# A minibinder against an SCP2 domain-containing protein from Motiliproteus

A methionine on a helix of the target, an SCP2 domain-containing protein from Motiliproteus, lay against both the first and third helices of the starting minibinder.

Target sequence: MSQIRALFENLESRFKPSASTDLTAVFQYQLKEGEHFHFDINNGQCTLGEGIHESPSVTMKMKFDTLKKLSNGELDGMKALMFGKLKVSGDMMLASRLPHLFPLKR

Starting binder: EDFFEALLRFAEEQLGPEAAEILARAMEVAREKGKPLSKLVEMVRRAIEKAKEKGSKEAGVEALRELLQELREEEEEEEEQ

The predicted pose of the binder on its target:
């Protein structure tokens, strides 16, 4: 539980404002372990929230282990999607921007 | 844009250059018929499943070719996905 929130806080700290110019979107994460988080991105600002947002732009469903591997570069996003580790609903093109919004290294 | 390039690169890596060529044509057909992006993703996923089932990249390429033909015969969508 605290490990899951800590990972999302780490991701939040990696946010690259210049990658979000003129972007307004909510990126919803739903983990199979039953915890949910979202990033509310608004023109260079990123706010981490708990739970399920009322109106997400894109929703990503996965196990926490999958999220860990994606966040540290061990698993490619396209491979995660194609091999069933990641399920995406909503604006799939927005999801493809996540590596630019939250790069592996600060 | 970058998503389509990533999908083509993935198909080539998994199934070879012929698969990428077939997928590129599928992208053109899907655009003409108004099919959603998720349709292309599912086509590639099914091709990979077939290749794994048969133990052959060629089986995956053939599956993708059949799916392209099916896509060509599908009716146009009236709504955007």
């Amino acid at each position: 539980m605290s490990q899951i929130r800590a990972l999302f806080e780490n991701l939040e700290s990696r946010f690259k404002p210049s990658a979000s110019t003129d972007l307004t979107a909510v990126f919803q994460y739903q983990l199979k372990e039953g915890e949910h988080f979202h990033f509310d991105i608004n023109n260079g600002q990123c706010t981490l929230g708990e739970g399920i947002h009322e109106s997400p732009s894109v929703t990503m469903k996965m196990k926490f282990d999958t999220l860990k591997k994606l966040s540290n570069g061990e698993l490619d996003g396209m491979k995660a999607l194609m091999f069933g580790k990641l399920k995406v609903s909503g604006d799939m093109m927005l999801a493809s921007r996540l590596p630019h919004l939250f790069p592996l290294k600060r | 844009e970058d998503f389509f390039e990533a999908l083509l690169r993935f198909a080539e890596e998994q199934l070879g250059p012929e698969a990428a060529e077939i997928l590129a044509r599928a992208m053109e057909v899907a655009r003409e018929k108004g099919k959603p992006l998720s349709k292309l993703v599912e086509m590639v996923r099914r091709a990979i499943e077939k290749a794994k089932e048969k133990g052959s990249k060629e089986a995956g390429v053939e599956a993708l070719r059949e799916l392209l033909q099916e896509l060509r015969e599908e009716e146009e969508e009236e709504e955007e996905q």

That residue was target Met82, and with Met78, Leu81, Phe83, Met92 and Met93 it formed a largely nonpolar site. All structures and binding outcomes here were predicted by computer from a modelled interface, not measured. A script chose the swaps, making each mutant from the best design so far, here called the working design.

## The helices around target Met78 and Met82

The first mutant was L7N+R45E. Binder Leu7 had rested on target Met78, while Arg45 had lain against target Met82 and hydrogen-bonded to the backbone of Leu81. Predicted binding suffered badly. The mutant could not be placed reliably on the target, so its contacts were unknown. A polar amide may have suited the methionine poorly, but the charge reversal at position 45 could also have contributed.

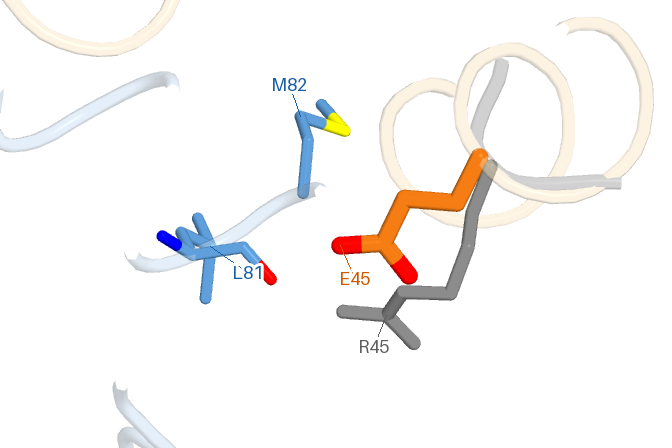
R45E overlaid on the earlier pose near target Leu81 and Met82, with the old side chain gray, the new one orange and target residues blue. Throughout, dashed lines are the polar contacts of just the one model drawn; only those that persist from model to model count as bonds in the text.

F10W+V41I enlarged binder Phe10, which had spanned target Met78, Lys79, Met82 and Phe83, and binder Val41, which had touched Met82. Computed affinity decreased sharply, and no dependable pose emerged. Both side chains stayed hydrophobic, so crowding around Met82 was a plausible cause.

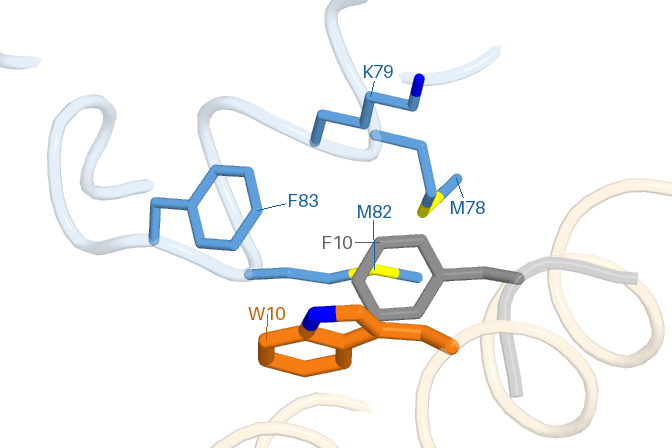
F10W beside target Met78, Lys79, Met82 and Phe83.

L7I+F10M moved the branch point of the binder leucine on target Met78 and replaced the ring beside it with a flexible chain. Set against the working design, this was a weaker predicted binder, though the loss was smaller than the earlier ones. Its placement was uncertain. Nonpolar character alone apparently did not make up for a change of shape.

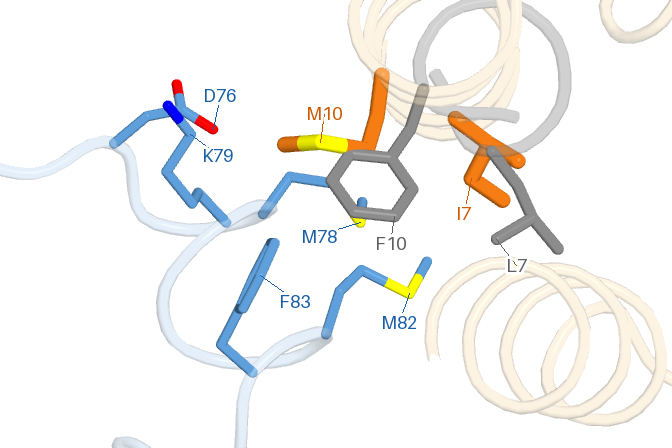
L7I+F10M with target Met78, Lys79, Met82 and Phe83.

E1W+Q14W+R45G put tryptophans at the rim, where binder Glu1 had grazed target Met93 and Gln14 had grazed Lys79 and Phe83. It also removed the arginine side chain that met target Leu81 and Met82. The complex was expected to form far less readily, and its geometry was unresolved. Glycine may have loosened the third helix, or the rim may not have accommodated the large rings.

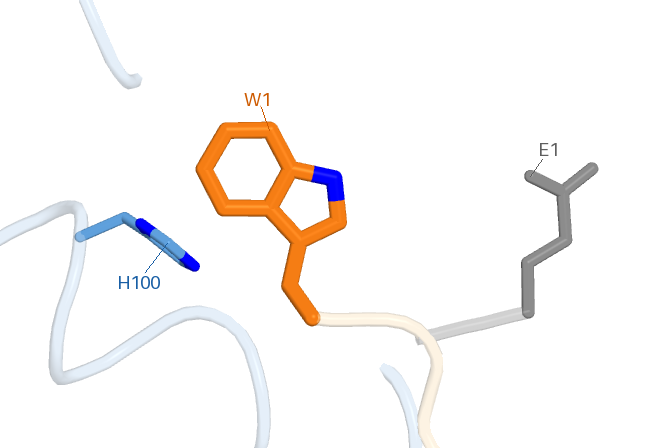
E1W near target His100, overlaid on the earlier pose.

## The patch at target Met92 and its neighbours

F3Y added a hydroxyl to binder Phe3, which had nestled among target Met78, Met92, Met93 and Ser96. The mutant was modelled as a far worse binder than the working design, with no trustworthy pose. Here the loss belonged to a single swap. The ring tip probably had little room, or the hydroxyl would have been buried without a good hydrogen-bond partner.

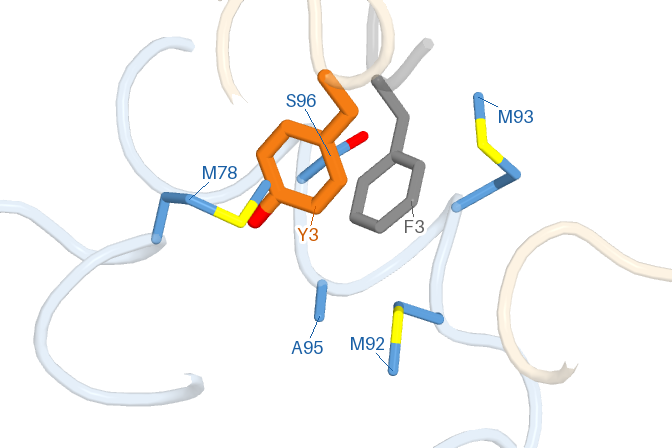
F3Y among target Met78, Met92, Met93 and Ser96.

F3M+L7S exchanged that same ring for methionine and shortened the binder leucine on target Met78 to serine. Predicted binding suffered heavily. No new contacts could be assigned, but both swaps plausibly thinned the nonpolar cover over Met78.

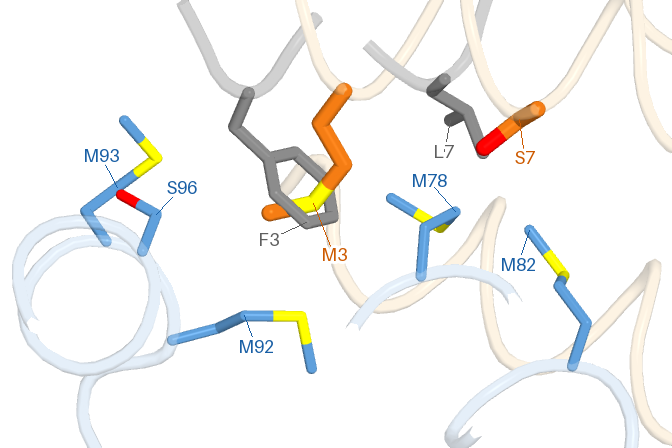
F3M+L7S with target Met78, Met82, Met92 and Met93.

F3S+R45W took the binder's ring away from target Met92 and its neighbours, and put an indole where Arg45 had met target Leu81 and Met82. Modelled affinity fell steeply, leaving no clear binding arrangement. Serine likely left a hollow, and the added bulk on the other helix did not rescue the mutant.

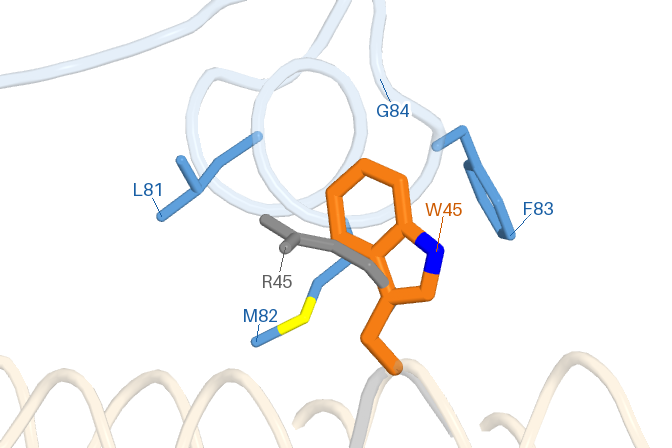
R45W overlaid on the earlier pose beside target Leu81, Met82 and Phe83.

F3Y+V44W paired tyrosine at the Met92 patch with tryptophan in place of binder Val44, which had leaned on target Met82. Compared with the working design, it was a much weaker predicted binder and had no settled pose. Since F3Y alone had been so costly, this said little about position 44.

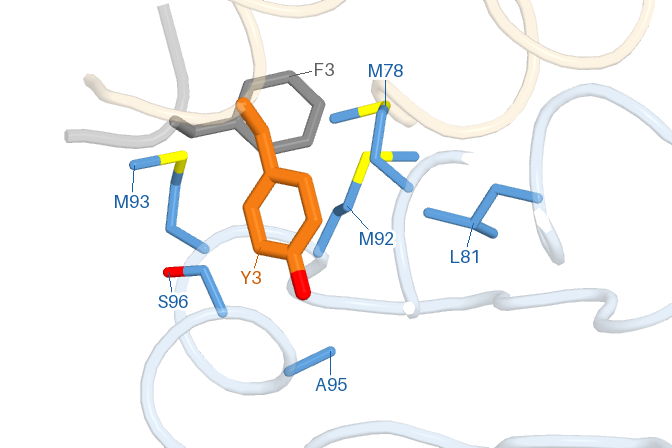
F3Y with target Met78, Leu81, Met92, Met93 and Ser96.

F3M+L37Y altered binder Phe3 and Leu37, both of which had contacted target Met92 and Met93. The complex was predicted to form less readily, and its contacts remained uncertain. The loss was milder than with F3M+L7S, perhaps because Leu7 was kept or because tyrosine replaced some of the missing surface.

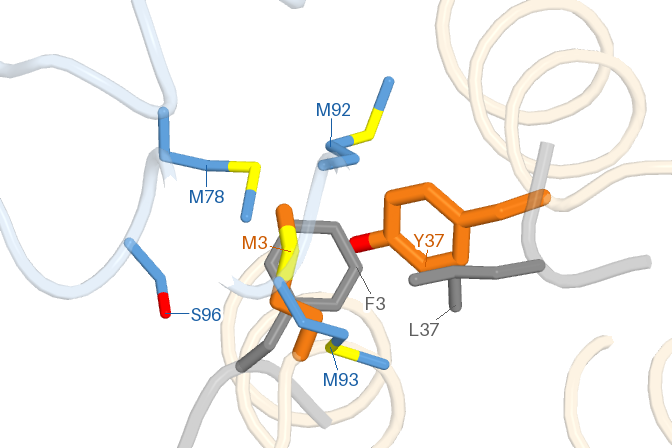
F3M+L37Y beside target Met78, Met92, Met93 and Ser96.

## The first helix, from target Phe83 to Met93

F10Q+R45M made the binder position spanning target Met78, Lys79, Met82 and Phe83 polar, and removed the group that had hydrogen-bonded to target Leu81. The computed result was a far worse binder than the working design, without a reliable placement. Glutamine was probably a poor substitute for a flat nonpolar ring, although the two swaps were not separated.

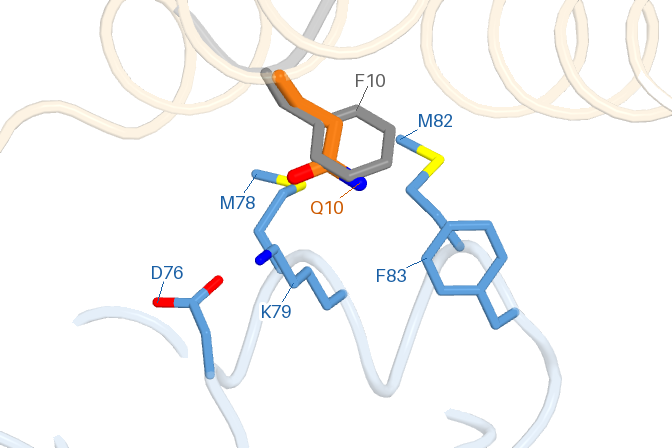
F10Q overlaid on the earlier pose against target Met78, Lys79, Met82 and Phe83.

F4Y added a hydroxyl to binder Phe4, which had made no consistent contact with the target. Predicted binding improved. The new Tyr4 lay against target Met93, and the mutant became the working design. Position 4 likely sat at the edge of the interface, where a ring could cover methionine while its hydroxyl stayed in water. That would explain why the same swap fared so differently one residue away.

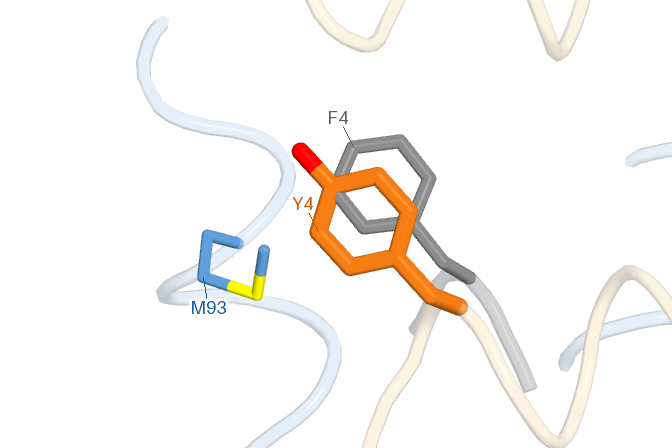
F4Y beside target Met93.

## The face shared by the first and third helices

L7F+V41R+R45F was made on the Tyr4 design. There, binder Leu7 had touched target Met78, Val41 had sat against target Leu81, Met82 and Met92, and Arg45 had only brushed Met82. Predicted affinity decreased greatly, and no pose was convincing. A charge in the nonpolar surroundings of position 41 was a likely liability, though the new rings may also have clashed.

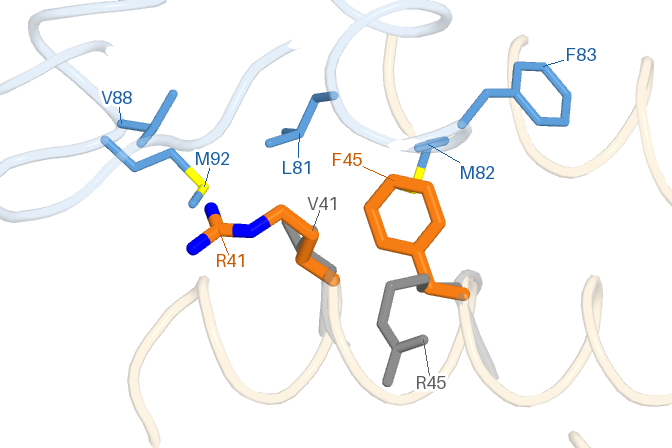
V41R+R45F overlaid on the earlier pose near target Leu81, Met82, Phe83 and Met92.

L37F+V44Y introduced rings at binder Leu37, by then only skimming target Met93, and at Val44, which had rested on target Met82. Set against the working design, it was a much weaker binder in the model. Its contacts could not be read with confidence, but the third helix may have lacked room for the extra bulk.

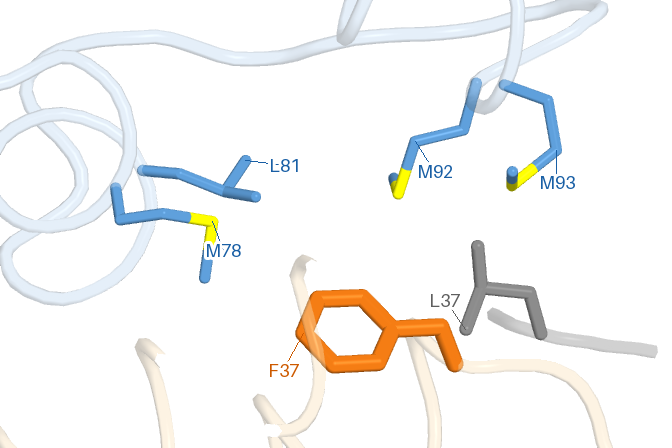
L37F with target Met78, Leu81, Met92 and Met93.

Y4D+F10Y+R45W changed the binder's ring on target Met93, its ring across target Met78, Lys79, Met82 and Phe83, and the arginine brushing Met82. The complex was expected to form much less readily and had no well-defined arrangement. Lost cover on Met93, a buried hydroxyl or an oversized indole could each have been responsible.

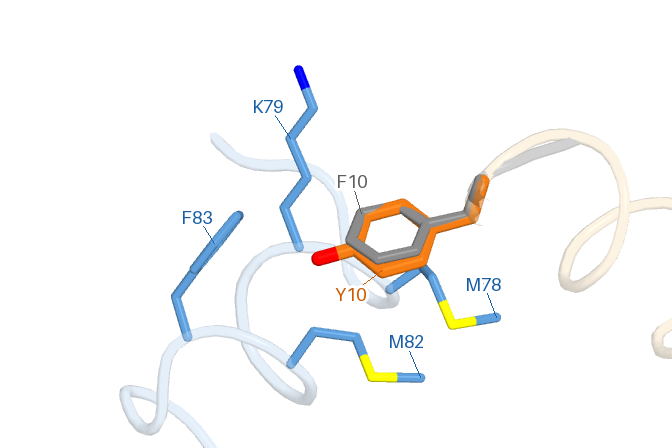
F10Y overlaid on the earlier pose beside target Met78, Lys79, Met82 and Phe83.

L7A+V41K trimmed the binder leucine on target Met78 and placed lysine where Val41 had met target Leu81, Met82 and Met92. This was a far worse predicted binder than the working design, again with an uncertain pose. The result fitted a penalty for burying charge at position 41, but both charged swaps there came with a change to Leu7.

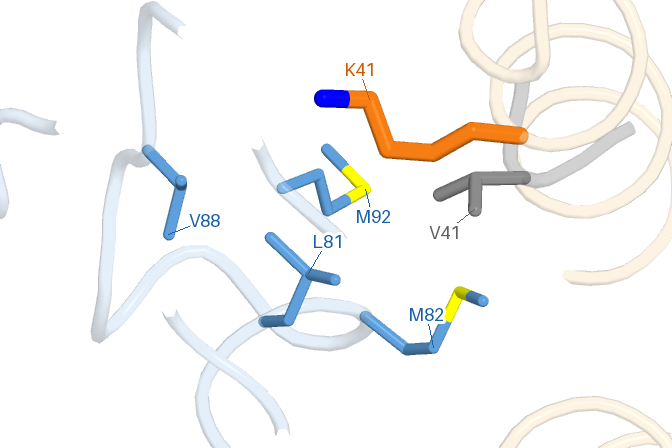
V41K overlaid on the earlier pose among target Leu81, Met82, Val88 and Met92.

## Target Met93 and the rim

F3K+Y4R replaced binder Phe3, on target Met78, Met92, Met93 and Ser96, and binder Tyr4, on Met93, with basic residues. Computed binding suffered severely, and no credible complex emerged. Charged, flexible chains were presumably costly to strip of water and poor partners for methionine.

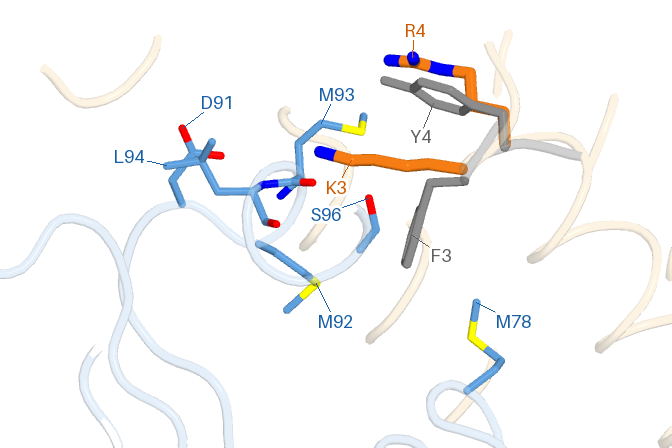
F3K+Y4R overlaid on the earlier pose near target Met78, Met92, Met93 and Ser96.

L37E+R45Q changed binder Leu37 and Arg45, which had made only glancing contact with target Met93 and Met82, respectively. Predicted affinity increased, and both swaps joined Tyr4 in the working design. Glu37 now lay against Met93 and Gln45 against Met82. Elsewhere, binder Ala6 gained contact with target Met78 and binder Arg9 formed a salt bridge with target Asp76, while Phe3 lost its contact with target Ser96.

These scattered changes suggested that the binder had settled a little differently. Glutamate and glutamine can offer their methylene groups to a methionine while keeping their polar ends in water, which may have suited these positions. Neither swap was tested alone.

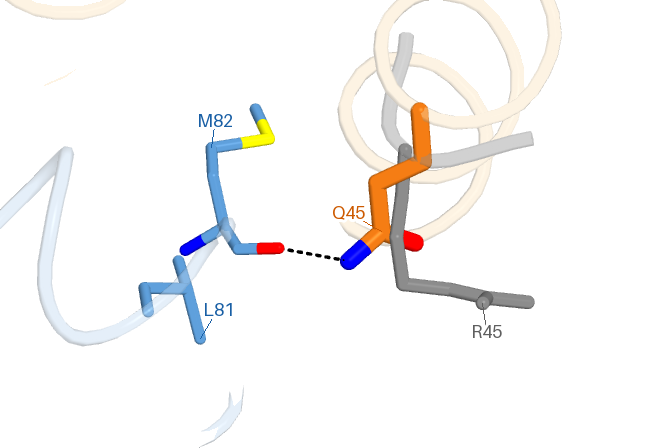
R45Q beside target Leu81 and Met82.

## Around target Phe83

Q14E+L23A+E28R altered binder Gln14, which had grazed target Phe83, and Leu23 and Glu28 on the second helix, which had no lasting target contact. Set against the working design, the mutant was a stronger predicted binder, and all three swaps were carried forward. Glu14 still only grazed Phe83, and Ala23 and Arg28 made no steady contact, although binder Leu7 gained contact with target Met82. The swapped residues' own contacts did not explain the gain.

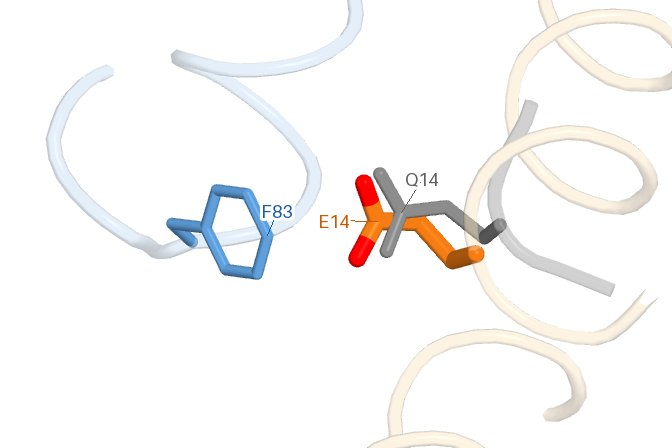
Q14E near target Phe83.

E1S+F10L changed binder Glu1, which had skimmed target Ser96 and His100, and Phe10, still lying across target Met78, Lys79, Met82 and Phe83. The complex was predicted to form far less readily. Ser1 brushed target Met93, while Leu10 kept Met78, Lys79 and Met82 but lost Phe83. The missing ring-to-ring contact was the likelier cause, though a share for E1S could not be excluded.

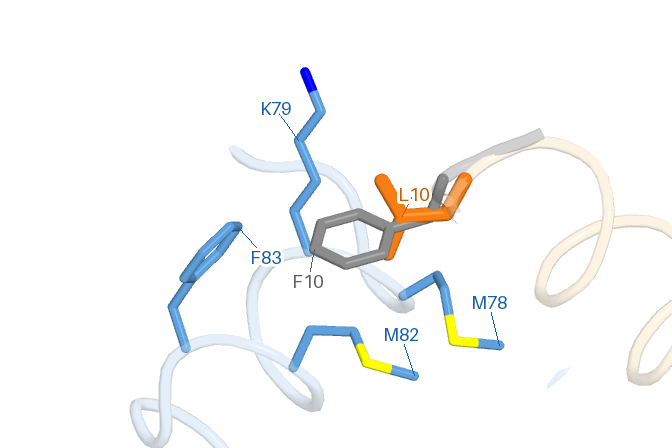
F10L with target Met78, Lys79, Met82 and Phe83.

## The interface as a whole

The best design carried F4Y+Q14E+L23A+E28R+L37E+R45Q. It was predicted to bind far better than the starting binder, with a confidently modelled interface.

Final binder: EDFYEALLRFAEEELGPEAAEIAARAMRVAREKGKPESKLVEMVQRAIEKAKEKGSKEAGVEALRELLQELREEEEEEEEQ

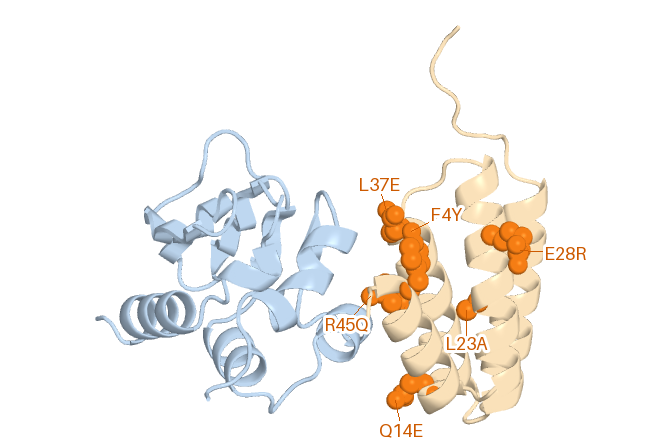
The final complex, with the target pale blue, the binder pale orange and side chains that differ from the start as orange spheres.

The predictions favored a closely fitted nonpolar face over the target's methionines. On the binder's first helix, that meant phenylalanine at position 3 against target Met78, Met92 and Met93, and phenylalanine at position 10 across Met78, Lys79, Met82 and Phe83. Binder Tyr4 covered Met93, Ala6 met Met78, and Leu7 lay on Met82.

On the third helix, the favored design kept compact valines at 41 and 44 against target Met82, with Val41 also reaching Leu81. Binder Gln45 lay along Met82 and hydrogen-bonded to the backbone of Leu81 and Met82. It was favored together with Glu37, which was not among the main contacts of the final complex.

The clearest thing to avoid was a hydroxyl on binder Phe3. On the weaker evidence of combined swaps, the predictions also disfavored the other replacements tried at Phe3, Leu7 and Phe10, charge at position 4, positive charge at 41, and aromatic bulk at 37, 44 or 45. The polar swaps they favored appeared to lie at the rim or away from the interface, leaving its nonpolar centre intact.